Engineer: The target is the universal stress protein UspA from Bacillota: MEINKILVGFDGSPSSRKALEYAKELSNKLNSSVTVLTVVRLPDFSQSMDEVEETIEEAQRKIEPLHQEIRETGLKEGMKIATEIVHGHPAEKLISYAKENGFDLIIVGTRGLGGFKKLVIGSVAQKVVSYSAIPVLTVKDGR

The starting minibinder is: MEDLKYISLEELERKIEAAKEAGLDSAEIDLPEDGITANSPVDFDDPEDKEAFKEIVRILIEARQ

Modelled complex:
Amino acid sequence: MEINKILVGFDGSPSSRKALEYAKELSNKLNSSVTVLTVVRLPDFSQSMDEVEETIEEAQRKIEPLHQEIRETGLKEGMKIATEIVHGHPAEKLISYAKENGFDLIIVGTRGLGGFKKLVIGSVAQKVVSYSAIPVLTVKDGR
Amino acid sequence: MEDLKYISLEELERKIEAAKEAGLDSAEIDLPEDGITANSPVDFDDPEDKEAFKEIVRILIEARQ
């Protein structure tokens, strides 16, 4: 059994940042590649195509600086970290992306970004754990 | 005999057997000092699949040491 390709689900939350740090530690010890995937959630079916496209563009503008920081920090640490932005349902996209691109391990935080009374905490992680065809690590942001 | 501060191989075996007895199609191992939980689908009727999961857990434990 080898872990060669690690996929990290990243949304900028404290737990996803800790997940990324753990992935970097594993990569150094196992000589594995790391890809960071951020999934932009698509709006509900009732929205117009113009509203969908604007939502995606705004999310990409917010995410790209984070991905750039990840890539630059990785290079300073002697590590080439790939980053990707896709859109869809976070859990489903993480699972399908991992399968389609031959990943060996998925690492996600246990909680997503805190939002306006959103309880996304655990729901994406729970679904990834439940439906992934490959091993999943969930990482807490606490001590 | 218990040299490690982490999960022992015997405890790993018990958790795998408990998951099988519960009718699960996956195994879950907590690594609490790291705040990490490892989950993997496991075909409990396939001995190679069980051994593969144990090897994954061993790799994760060793990577943290």

Analyst: All structures and binding outcomes here are computed predictions, not measurements.

Engineer: What happens with binder Ala38 to Val? That alanine, in the second strand, only grazes target Val136 and Leu137.

Analyst: Predicted binding is improved, and this candidate becomes the template on which changes are made. Valine rests against target Leu137, so its two extra methyl groups probably fill space that alanine leaves open.

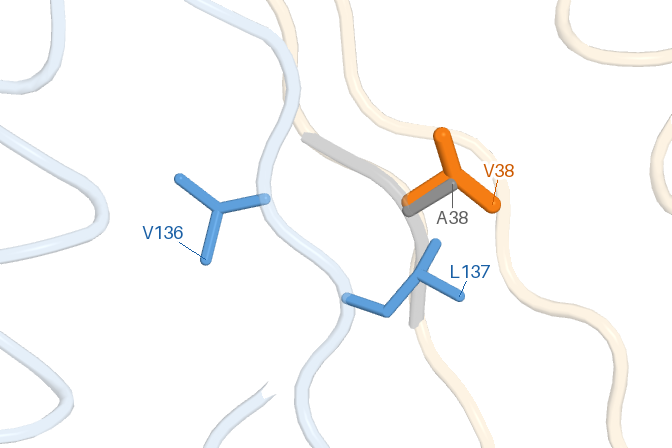
Binder Ala38 to Val near target Val136 and Leu137, with the old side chain gray, the new one orange and target residues blue. Here and below, any dashes link polar atoms that lie close in one sampled model; the description keeps to bonds found in a majority of the models.

Engineer: What about Val38 to Met, a longer side chain in place of the one touching target Leu137?

Analyst: It is predicted to bind far worse, so valine stays. No reliable binding pose emerges, which leaves no contacts to interpret. Methionine is also hydrophobic, so its length or flexibility may be the problem.

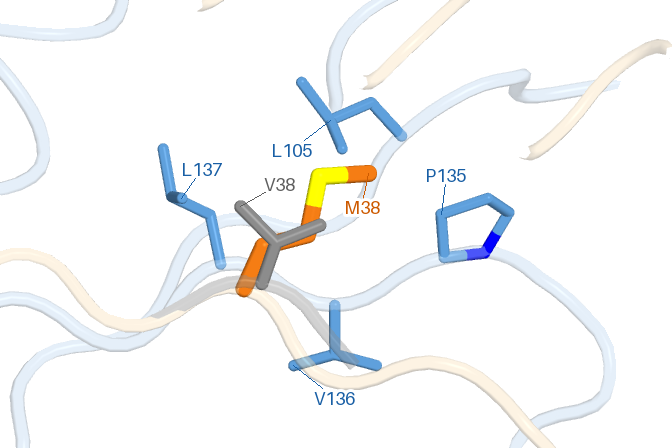
Binder Val38 to Met, with target Leu105, Pro135, Val136 and Leu137.

Engineer: And Val38 to Trp, swapping that same contact with target Leu137 for an aromatic group?

Analyst: Predicted binding is again greatly reduced, and the template keeps valine. The binder cannot be placed with confidence. A plausible reading is that the space between the proteins here is too small for an indole ring.

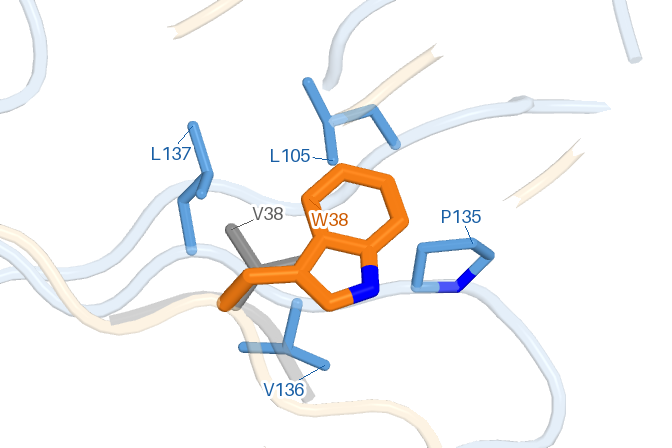
Binder Val38 to Trp, with target Leu105, Pro135, Val136 and Leu137.

Engineer: Farther along the strand, binder Pro41 lies against target loop residues Ala133 and Ile134. How does Pro41 to Trp fare?

Analyst: Predicted binding is reduced, so proline stays. Tryptophan only brushes target Ser132 and Ile134, and the binder shifts. Its Ser40, Ile56 and Leu60 lose target Pro135, Met1 and Leu137, respectively. Binder Ile56 and Ile59 now meet target Leu26, and Ile59 also reaches target Lys29. Compact proline seems to fit this loop in a way the large ring cannot.

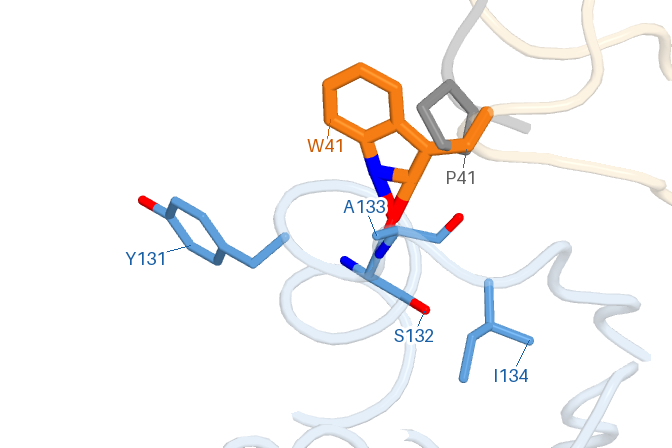
Binder Pro41 to Trp, with target Tyr131, Ser132, Ala133 and Ile134.

Engineer: In the same strand, Asn39 touches target Val129 and shares a backbone hydrogen bond with target Val136. What does Asn39 to Tyr do?

Analyst: Predicted binding is essentially unchanged, and the change is not kept. Tyrosine preserves both interactions and adds contact with target Thr138, to no evident benefit. The backbone bond, which needs no particular side chain, may be what matters here.

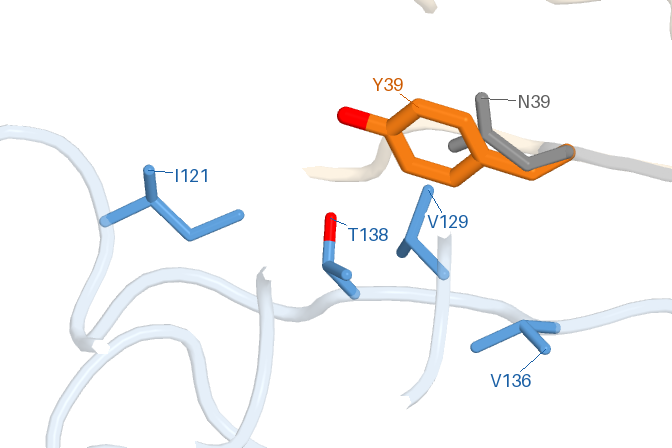
Binder Asn39 to Tyr, with target Ile121, Val129, Val136 and Thr138.

Engineer: In the binder's second helix, Leu60 sits against target Leu26 and Leu137. What about Leu60 to Val?

Analyst: This candidate is predicted to bind better and becomes the template. Valine keeps target Leu137 and gives up Leu26, while its backbone forms a hydrogen bond to target Tyr22. A shorter side chain may let the helix settle more comfortably against the target.

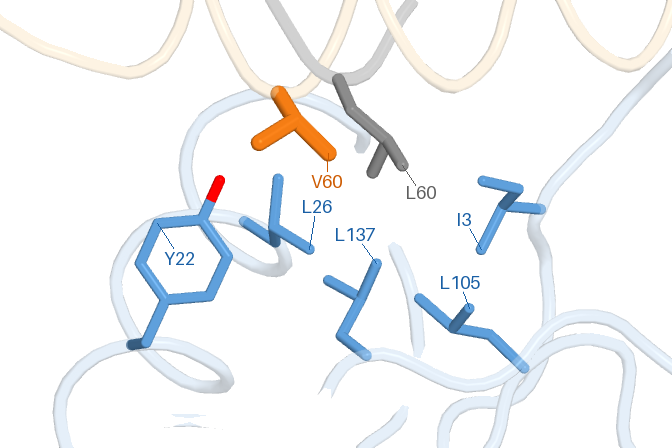
Binder Leu60 to Val, with target Ile3, Tyr22, Leu26, Leu105 and Leu137.

Engineer: Ile56, on that helix, contacts target Met1 and Pro135. What comes of Ile56 to Gln?

Analyst: Predicted binding is sharply reduced, and the change is dropped. There is no dependable pose to inspect, but a polar amide probably pays for shedding water beside two nonpolar side chains that offer no hydrogen bond in return.

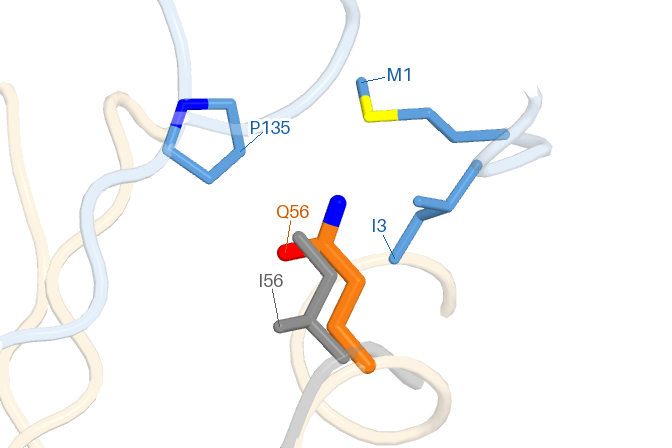
Binder Ile56 to Gln, with target Met1, Ile3 and Pro135.

Engineer: And Ile56 to Leu, moving the branch point of the side chain that faces target Met1 and Pro135?

Analyst: Predicted binding is improved, so leucine joins the template. It touches the same two residues, while binder Asn39 gains packing against target Val136 and another hydrogen bond to its backbone. Leucine may preserve the hydrophobic contact while letting the strand seat a little differently.

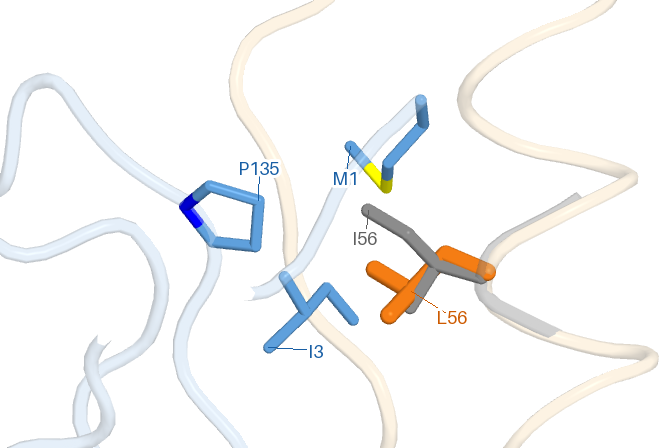
Binder Ile56 to Leu, with target Met1, Ile3 and Pro135.

Engineer: Near the end of that helix, Arg64 leans on target Tyr22 and forms a salt bridge with target Glu25. What about Arg64 to Lys?

Analyst: It is predicted to bind about as well, and arginine stays. Lysine makes both interactions, suggesting that either long, positively charged side chain can serve.

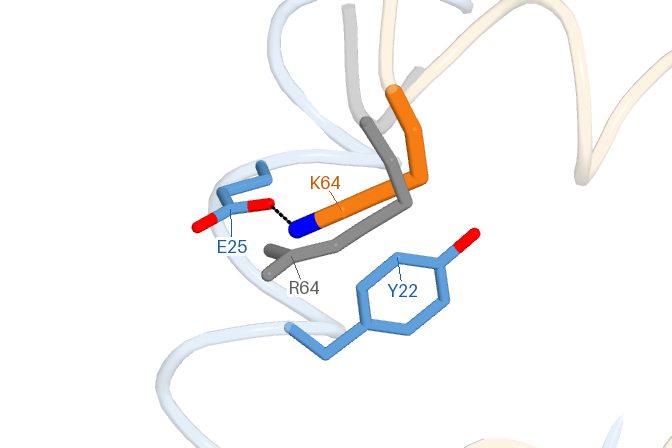
Binder Arg64 to Lys, with target Tyr22 and Glu25.

Engineer: Binder Asp34 lies in a loop and has no consistent contact with the target. How does Asp34 to Ile fare?

Analyst: Predicted binding is greatly improved, making this the template. Isoleucine has no lasting target contact either. Elsewhere, binder Ala63 gains contact with target Tyr22, and binder Asn39 loses its recently added interactions with target Val136. These contacts do not explain so large an effect. Removing a charge or altering the loop's shape might contribute.

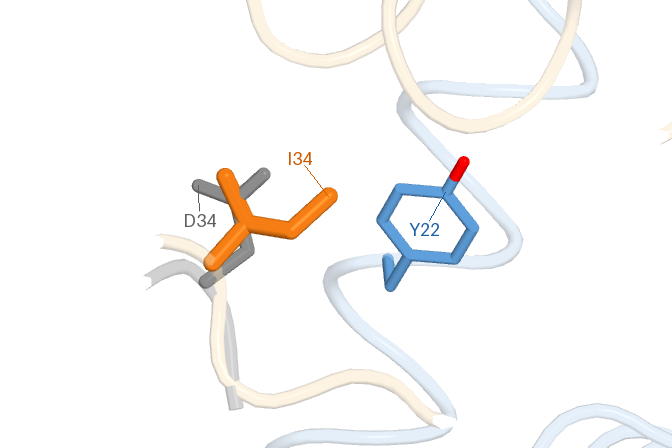
Binder Asp34 to Ile, with target Tyr22.

Engineer: Ile29, in the binder's first strand, also lacks a regular partner on the target. What does Ile29 to Val do?

Analyst: Predicted binding is about the same, so isoleucine remains. Valine likewise makes no persistent target contact, and losing one carbon here apparently matters little to the interface.

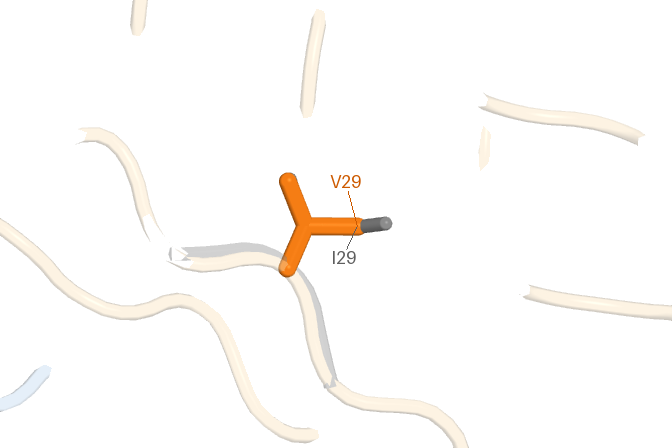
Binder Ile29 to Val, with no target residue near enough to show.

Engineer: How does Asn39 to Tyr behave on the current template, where asparagine still touches target Val129 and pairs with the backbone of target Val136?

Analyst: Once more, predicted binding is effectively unchanged, and asparagine stays. Tyrosine retains those interactions and again reaches target Thr138, so that extra contact seems to be worth little in either setting.

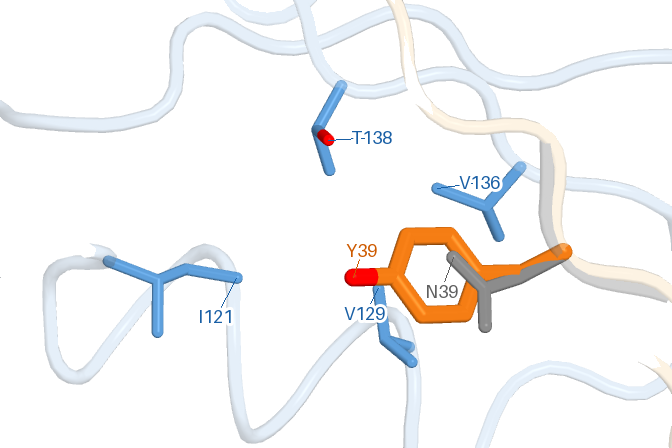
Binder Asn39 to Tyr, with target Ile121, Val129, Val136 and Thr138.

Engineer: What about a smaller residue beside target Val129 and Val136, with Asn39 to Ser?

Analyst: Predicted binding holds level, and the template is unaltered. Serine keeps the contact and the backbone bond, and binder Arg64 adds packing against target Glu25. Similar results from such different side chains support a mainly backbone role for position 39.

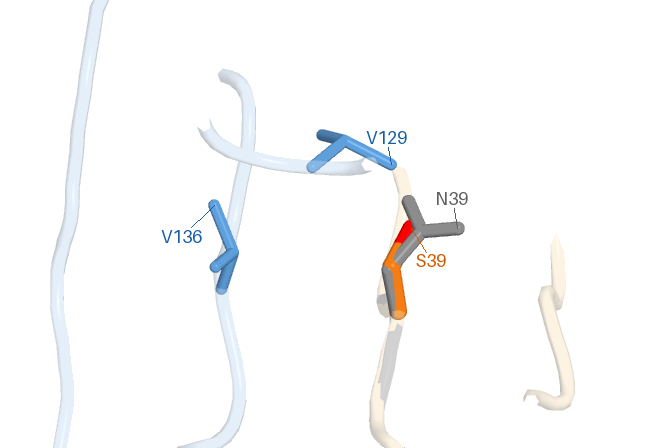
Binder Asn39 to Ser, with target Val129 and Val136.

Engineer: Binder Val60 touches target Leu137, and its backbone bonds to target Tyr22. What follows from Val60 to Ala?

Analyst: There is no appreciable difference in predicted binding, so valine is retained. Alanine keeps the hydrogen bond but loses target Leu137. Valine's advantage over leucine may therefore owe more to reduced bulk and that bond than to side-chain packing.

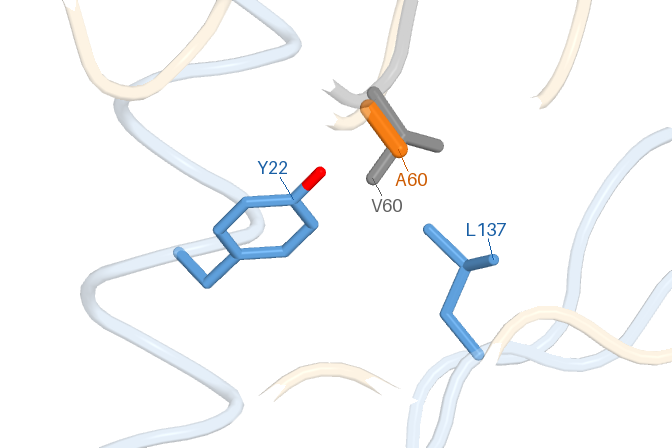
Binder Val60 to Ala, with target Tyr22 and Leu137.

Engineer: Back in the binder's second strand, Val38 rests on target Leu137. What about Val38 to Glu?

Analyst: That candidate is predicted to bind much worse and is set aside. It yields no trustworthy pose. Burying a charge against leucine would be costly, and glutamate, like methionine and tryptophan, may also be too long.

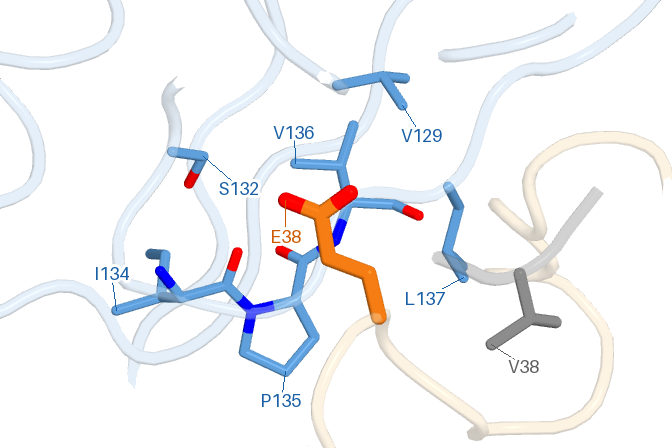
Binder Val38 to Glu, overlaid on the template's pose, with target Val129, Ser132, Ile134, Pro135, Val136 and Leu137.

Engineer: Ile36, in the same strand, contacts target Tyr22 and Val139. What happens with Ile36 to Asn?

Analyst: Predicted binding is greatly reduced, so isoleucine stays. Asparagine hydrogen-bonds to target Tyr22 and touches both it and Leu137, but loses Val139. Binder Ala63 also loses target Tyr22. The new bond apparently cannot make up for the missing hydrophobic packing.

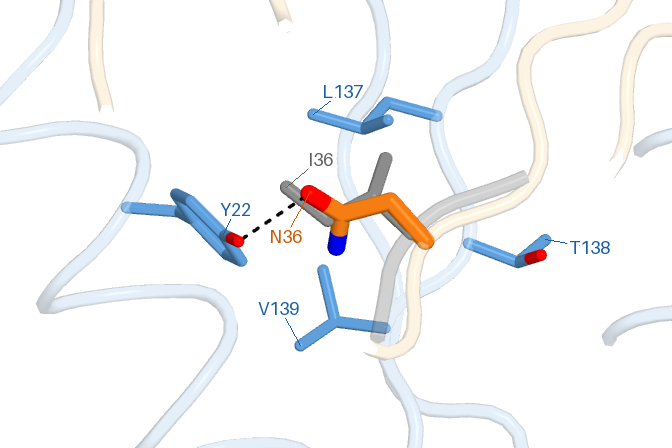
Binder Ile36 to Asn, with target Tyr22, Leu137, Thr138 and Val139.

Engineer: And Ile36 to Phe, putting a ring where isoleucine meets target Tyr22 and Val139?

Analyst: It is predicted to bind worse, though the loss is smaller than with asparagine, and it is not kept. Phenylalanine touches the same two residues, so the contacts alone give no explanation. It probably supplies suitable nonpolar chemistry in a less suitable shape.

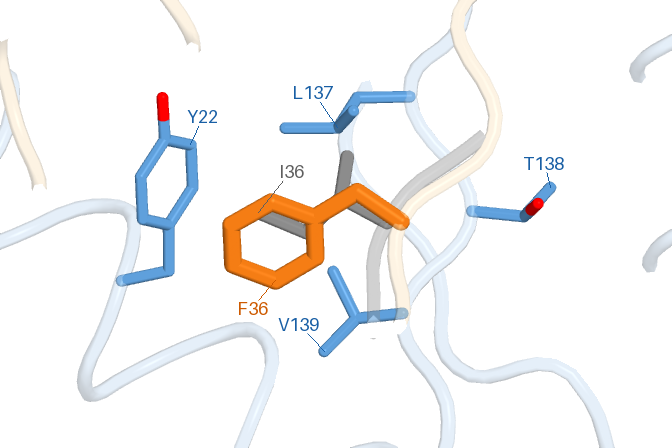
Binder Ile36 to Phe, with target Tyr22, Leu137, Thr138 and Val139.

Engineer: Which candidate comes out best overall?

Analyst: The one carrying Ala38 to Val, Leu60 to Val, Ile56 to Leu and Asp34 to Ile, which is predicted to bind far better than the start, with a confidently modelled interface: MEDLKYISLEELERKIEAAKEAGLDSAEIDLPEIGITVNSPVDFDDPEDKEAFKELVRIVIEARQ

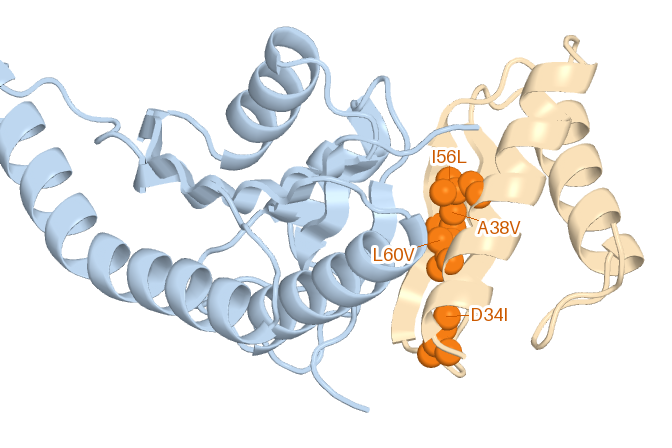
The final complex, with the target pale blue, the binder pale orange and side chains that differ from the start as orange spheres.

Engineer: What does this target want from a binder?

Analyst: The predictions favor a strand whose Gly35, Thr37 and Asn39 make backbone hydrogen bonds with target Lys140, Thr138 and Val136. Along it, they favor compact nonpolar side chains: Ile36 against target Tyr22 and Val139, Val38 against target Leu137, and Pro41 against target Ala133 and Ile134.

On the binder's helix, they favor leucine at 56 facing target Met1 and Pro135, and a small residue, valine or alanine, at 60. Either arginine or lysine at 64 pairs with target Glu25. In the binder's loop, isoleucine is strongly preferred to aspartate at 34, for unclear reasons, while position 39 tolerates varied side chains.

They argue against polar or charged replacements at binder positions 36, 38 and 56, and against oversized side chains at 36, 38 and 41, even hydrophobic ones.